# Shaping a nanobody for a Streptomyces peptidoglycan-binding protein

A tyrosine stands out on one strand of the target, a Streptomyces peptidoglycan-binding protein, where the starting nanobody's framework and CDR2 meet it. The site also includes hydrophobic strand residues, an acidic loop and a helical glutamate.

Target sequence: MKRTDGLGDTGNYYRVPAPTGNGLSCYMQYQTGSSNAVAALQRAILSCCPGTYAANRISATGGADGSYGSYGSYGTGTVDAVRWLQANRLGVTADGVYGPATRGEMLWPLYYKSGSFISCLNPGF

Starting nanobody: QVQLVETGGGLVQAGGSLRLSCAASGNISNILAIGWYRQAPGKQRELVAAINSDGNPVYADSVQGRFTISRDNAKNAVYLQMNSLTPEDTAVYFCNAIQLLLGRRTRAYDYWGQGTQVTVSS

This is the structural model for those sequences.
């Protein structure tokens, strides 16, 4: 999901796996989550946590094409990556389950409208 | 608050060159990226070129190889060298800066200059 909160009308955006409704929780865990939502999580880890154990686990599972859109599965590599981030960066329960608490503490990639990378920020989604 | 002032616009013949300057002032800490958008009559504003704090540039496909963005940190200025200009490059060019707002959360804000007209005659 593209998020443009606070970015004016440039078309610059974050890509975040989030529920469609404001009050709805979105959880992803082992062998769950839509392909696009899981890929967005995996892309964020690779873009914003480079050189970490978490990024390396995601790279190992997505190495065939390096694309998050074609990969998009919440396997053991994603569980390990999320758990590591929860324990070592996010300060939340380290259960390998992506939910609102994890989303709210993560760094998310910001892009130009064209899709070119700008930076990684924690907007508190 | 960031203030941006563009200079260097004007009229030029097709095939010619112009150099745009954008001077940034005010609270200029934590600028994530600074660059140029343009808007031609009847068209949406589009990114032309930008340079991030690490010095890595991005370019629109339509200007790649013809335009060069550069930064002078001592002057807090960003330059757009525009070569091989065509009438399709005619637009108002706006300087844009993305500033990081620090706190418990990190958010980005956009700032804009007033724009400078570039007109390329055939």

All structures and binding effects here are computed, and none has been tested experimentally. Numbering is sequential along each chain, not by an antibody scheme. Target residues are always labelled as such; the rest are the binder's. Each step alters the parent sequence, meaning the best design so far.

## The second half of CDR3

Problem 1. Thr106 hydrogen-bonds to the backbone of target Asn122. State how T106Q alters the predicted interaction.

Solution. The modelled interaction is enhanced, and T106Q enters the parent sequence. Gln106 keeps the hydrogen bonds and lies against target Leu121 and Asn122, while Asn52 gains a bond to the backbone of target Ile118. The longer polar side chain probably adds useful packing.

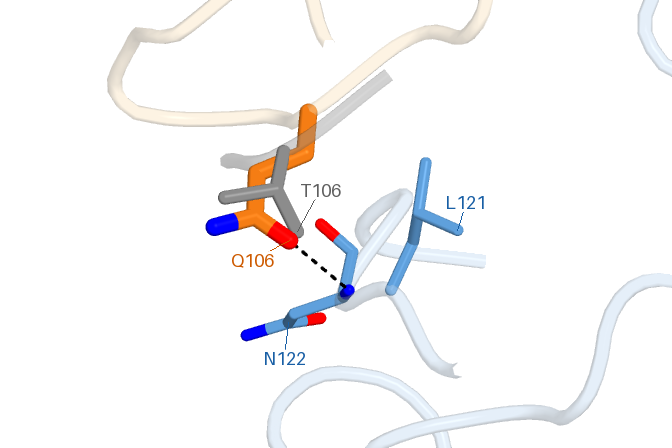
T106Q beside target Leu121 and Asn122, with the old side chain gray, the new one orange and target residues blue. In every panel, a dashed line is a polar contact in that particular model; the text goes by what most predictions agree on, which may be fewer bonds.

Problem 2. Asp110 sits near the like charge of target Asp5. Claim: the D110L variant and the parent sequence are predicted to bind about equally. True or false?

Solution. False; predicted binding is far worse. The variant cannot be placed reliably, so contacts offer no explanation. Leucine may suit this polar loop poorly.

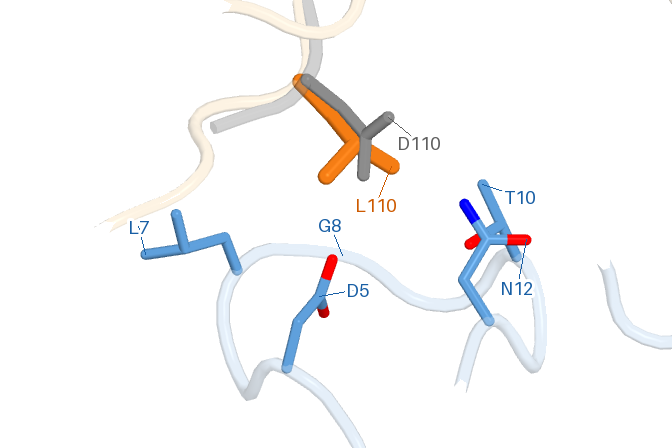
D110L overlaid on the earlier pose, near target Asp5, Leu7 and Thr10.

Problem 3. Ala108 grazes target Leu7, Leu110 and Leu121. Would A108K hurt the binder's modelled grip?

Solution. Yes, it is expected to weaken binding severely, and no dependable binding mode emerges. A long, charged side chain probably fits badly among these leucines.

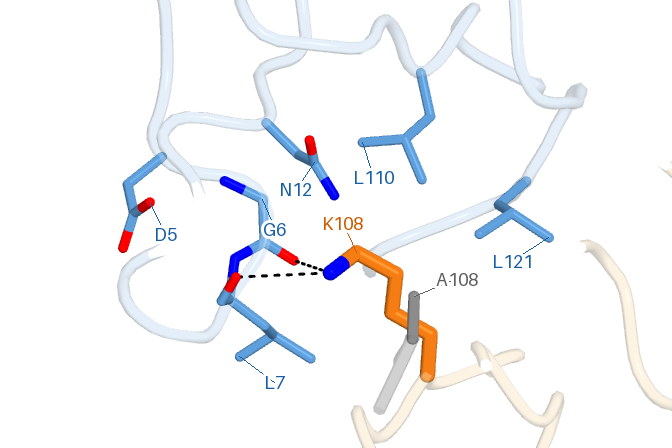
A108K with target Leu7, Leu110 and Leu121.

Problem 4. Tyr109 has no consistent target partner. State how Y109D alters the predicted interaction.

Solution. The computed interaction is essentially unaltered, and Tyr109 stays. Aspartate only brushes target Leu7, suggesting a peripheral position.

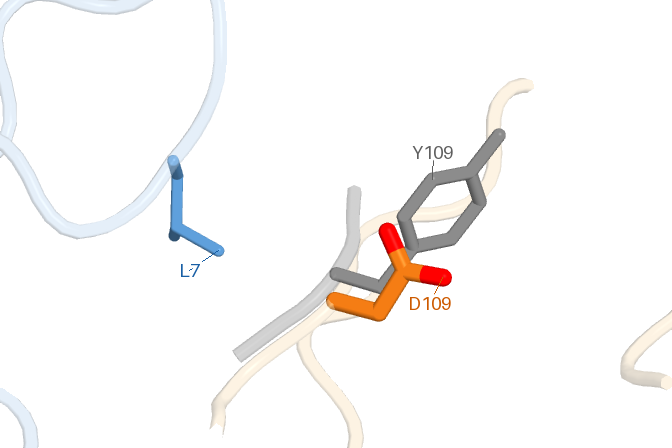
Y109D near target Leu7.

## CDR1 and CDR3 along the strand and adjoining loop

Problem 5. Leu32 in CDR1 rests on target Ser119 and Leu121. Arg105 in CDR3 covers target Pro123 and Gly124, hydrogen-bonding to the latter's backbone. Claim: L32I/R105Y leaves predicted binding about equal. True or false?

Solution. False; the variant is predicted to bind better, and both substitutions carry forward. Ile32 touches target Ser119. Tyr105 hydrogen-bonds to target Glu105 and spans target Asn122, Pro123 and Gly124, while Arg104 gains a salt bridge to that glutamate. A flat ring may suit this loop, but neither substitution can be credited alone.

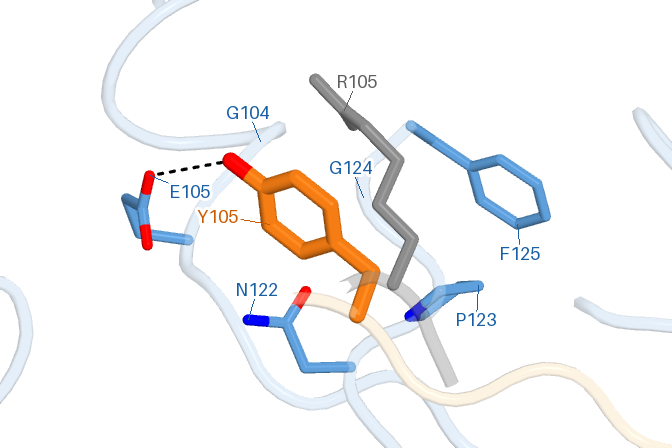
R105Y with target Glu105, Asn122, Pro123 and Gly124.

Problem 6. Ile34 in CDR1 makes no lasting target contact. Would I34M hurt the modelled grip?

Solution. No, predicted binding holds steady, and Ile34 remains. Methionine also finds no partner, which likely explains the indifference.

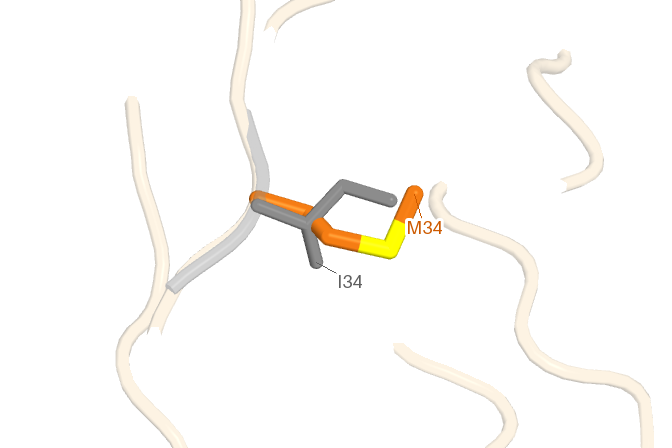
I34M, with no target residue close enough to draw.

Problem 7. Ile98 in CDR3 presses against target Ile118. State how I98K alters the predicted interaction.

Solution. The modelled interaction is diminished, so Ile98 stays. Lysine forms a salt bridge to target Asp5, hydrogen-bonds to target Asn12 and touches target Leu110 and Ile118. Partly burying a charge may cost more than these bonds repay.

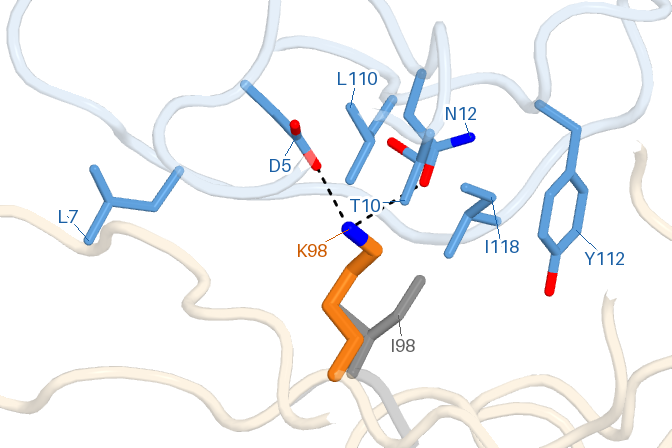
I98K among target Asp5, Asn12, Leu110 and Ile118.

Problem 8. Ile32 contacts target Ser119. Claim: the I32M variant matches the parent sequence in predicted binding. True or false?

Solution. False; computed binding is worse, and the substitution is dropped. Methionine reaches target Leu121 as well as target Ser119, but ordering its flexible chain may outweigh that gain.

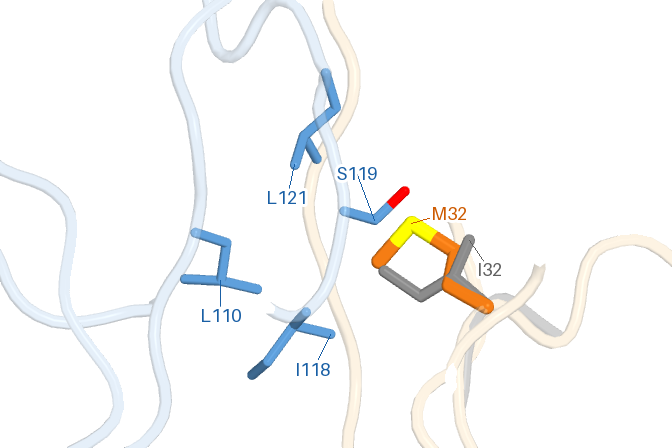
I32M near target Ser119 and Leu121.

Problem 9. Arg107 in CDR3 lacks a stable target contact in the current model. Would R107K hurt the predicted grip?

Solution. No, binding is expected to hold, and Arg107 is retained. Lysine preserves the charge and is likewise unengaged, so probably little changes.

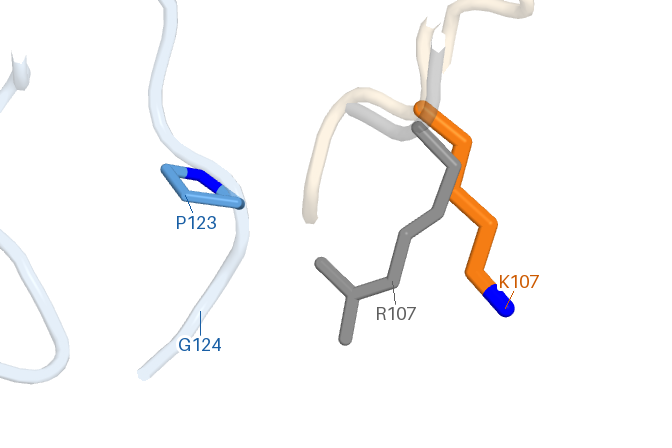
R107K near target Pro123 and Gly124.

Problem 10. Ile32 still rests on target Ser119. State how I32F alters the predicted interaction.

Solution. The computed interaction is diminished, and Ile32 stays. Phenylalanine spreads across target Ile118, Ser119 and Leu121. As with methionine, wider contact brings no benefit, suggesting that a compact, branched shape fits better.

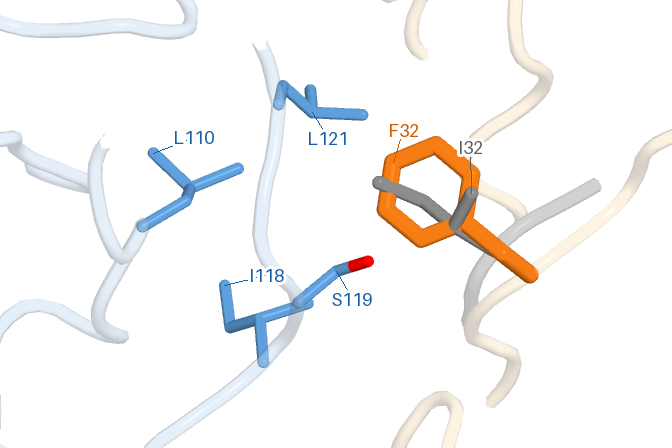
I32F beside target Ile118, Ser119 and Leu121.

## CDR2 and the middle of CDR3

Problem 11. Ala50 in CDR2 touches target Tyr112. Tyr105 bonds to target Glu105 and covers target Asn122 through Gly124. Claim: A50L/Y105L leaves predicted binding about equal. True or false?

Solution. False; modelled binding is far worse, and the pair is discarded. No trustworthy arrangement of the complex emerges. Crowding at target Tyr112 or loss of the binder's ring could be responsible.

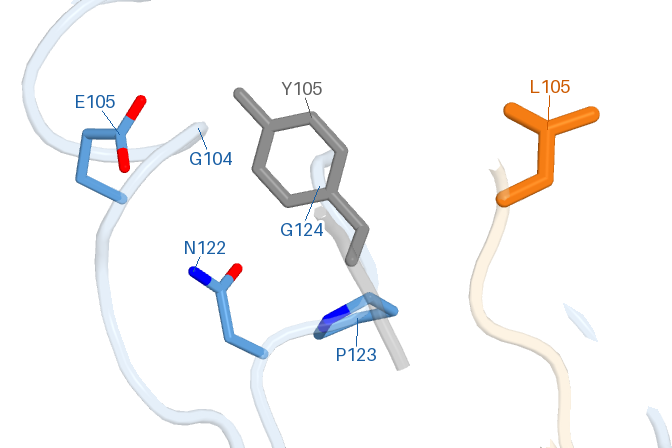
Y105L overlaid on the earlier pose, near target Glu105, Pro123 and Gly124.

Problem 12. Ala50 meets target Tyr112, and Leu100 in CDR3 meets target Leu121. Would A50G/L100A hurt the modelled grip?

Solution. No, it improves predicted binding, and both substitutions join the parent sequence. Gly50 scarcely reaches target Tyr112, while Ala100 still contacts target Leu121. Less bulk may let the surfaces settle together, though the individual contributions are unknown.

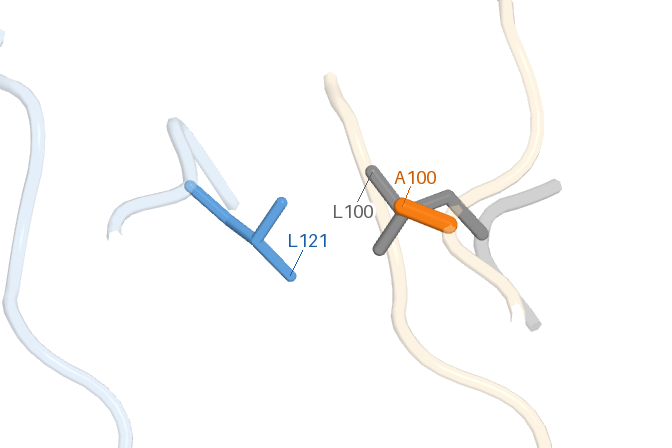
L100A beside target Leu121.

Problem 13. Val58 in CDR2 leans on target Tyr112 and Ser116. State how V58S alters the predicted interaction.

Solution. The modelled interaction is about the same, and Val58 remains. Serine keeps only the tyrosine contact, suggesting that the other matters little.

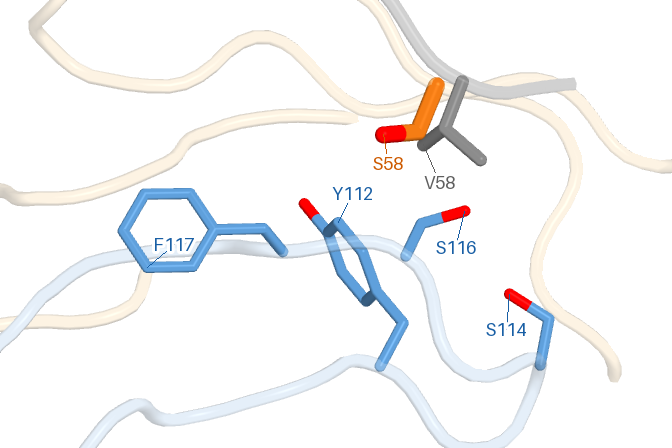
V58S with target Tyr112 and Ser116.

Problem 14. Ile51 in CDR2 skims target Tyr112, while Tyr105 engages target Glu105 and Asn122 through Gly124. Claim: I51T/Y105E matches the parent sequence in predicted binding. True or false?

Solution. False; computed binding is far worse, and neither substitution is kept. The binder shifts: Thr51's backbone hydrogen-bonds to target Tyr112, binder Glu105 touches only target Gly124, and Asn52 loses its bond to target Ile118. Repulsion from target Glu105 is plausible, but I51T may contribute too.

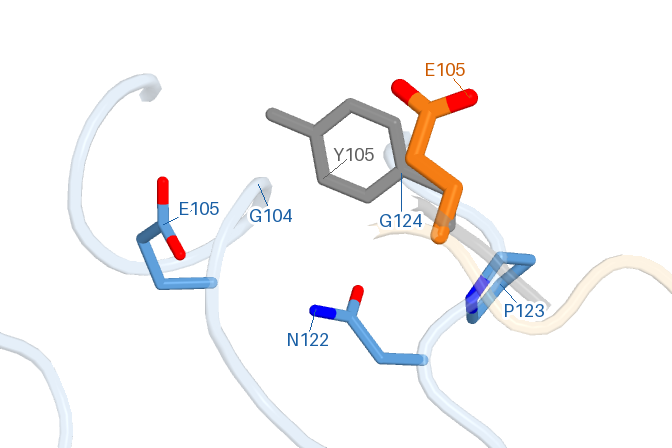
Y105E near target Glu105 and Gly124.

Problem 15. Tyr105 hydrogen-bonds to target Glu105 and lies across target Asn122 through Gly124. Would Y105F hurt the modelled grip?

Solution. No, predicted binding holds steady, and Tyr105 stays. Phenylalanine loses the hydrogen bond but preserves the packing, implying that the ring matters more than its hydroxyl.

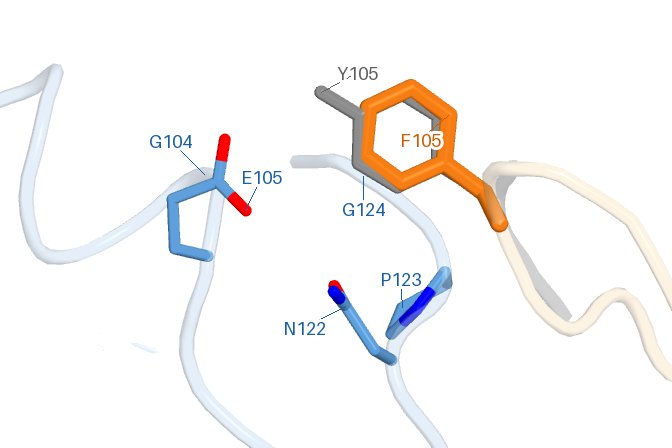
Y105F with target Glu105, Asn122, Pro123 and Gly124.

## CDR3 and the acidic patches

Problem 16. Arg104 forms a salt bridge with target Glu105, and Asp110 lightly touches target Leu7 and Thr10. State how R104Y/D110N alters the predicted interaction.

Solution. The computed interaction is roughly unaltered, so the parent sequence stands. Tyr104 rests against target Glu105 and hydrogen-bonds to it, Asn110 bonds to target Asp9, and Ala108 settles onto target Leu7. These contacts may offset the lost salt bridge.

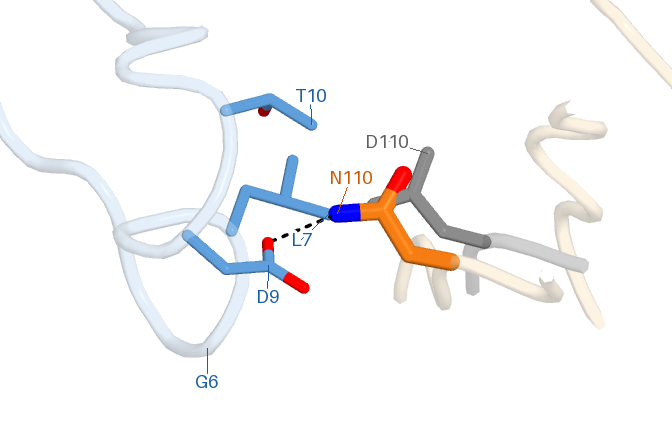
D110N near target Leu7, Asp9 and Thr10.

Problem 17. Asp110 just reaches target Leu7 and Thr10. Claim: D110H leaves predicted binding about equal. True or false?

Solution. False; the variant is expected to bind worse, and Asp110 stays. Histidine lies against target Thr10. Taken with leucine and asparagine, it suggests a preference for small polar side chains here.

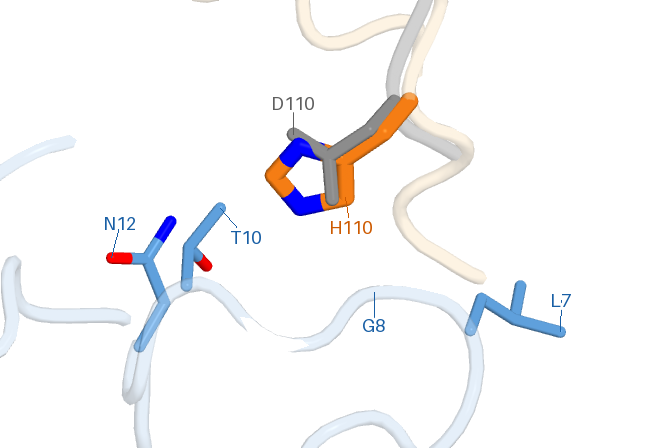
D110H beside target Leu7, Thr10 and Asn12.

## What the target wants from a binder

The best design carries L32I/A50G/L100A/R105Y/T106Q. It is predicted to bind far better than the start, with a confidently modelled interface.

Final sequence: QVQLVETGGGLVQAGGSLRLSCAASGNISNIIAIGWYRQAPGKQRELVAGINSDGNPVYADSVQGRFTISRDNAKNAVYLQMNSLTPEDTAVYFCNAIQALLGRYQRAYDYWGQGTQVTVSS

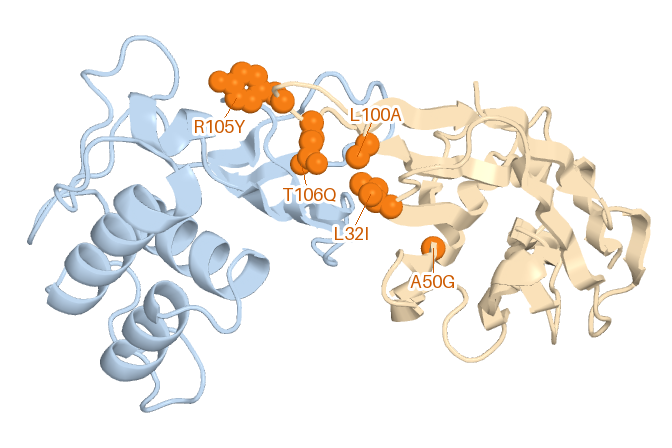
The final complex, with the target pale blue, the binder pale orange and side chains that differ from the start as orange spheres.

The predictions favor an aromatic ring at binder position 105, across target Asn122 through Gly124, and glutamine at 106, combining backbone hydrogen bonds with packing. They favor isoleucines at 32 and 98 against the strand bearing target Ile118, and small residues at 50 and 100, tested only as a pair.

Around this core, Leu47 and Val58 meet target Tyr112, Tyr37 and Trp112 meet target Thr10, and Asn52 bonds to the backbone of target Ile118. In the final model, Arg45, Arg104 and Arg107 form salt bridges with target Asp9, Glu105 and Asp5, respectively, although the last two vary between models.

Predicted binding tolerates the substitutions tried at binder positions 34, 58, 107 and 109. The models argue against lysine at 98 or 108, methionine or phenylalanine at 32, and leucine or histidine at 110. They also disfavor A50L/Y105L and I51T/Y105E as pairs. Overall, they favor side chains matched to the local shape and polarity over those that simply touch more of the target.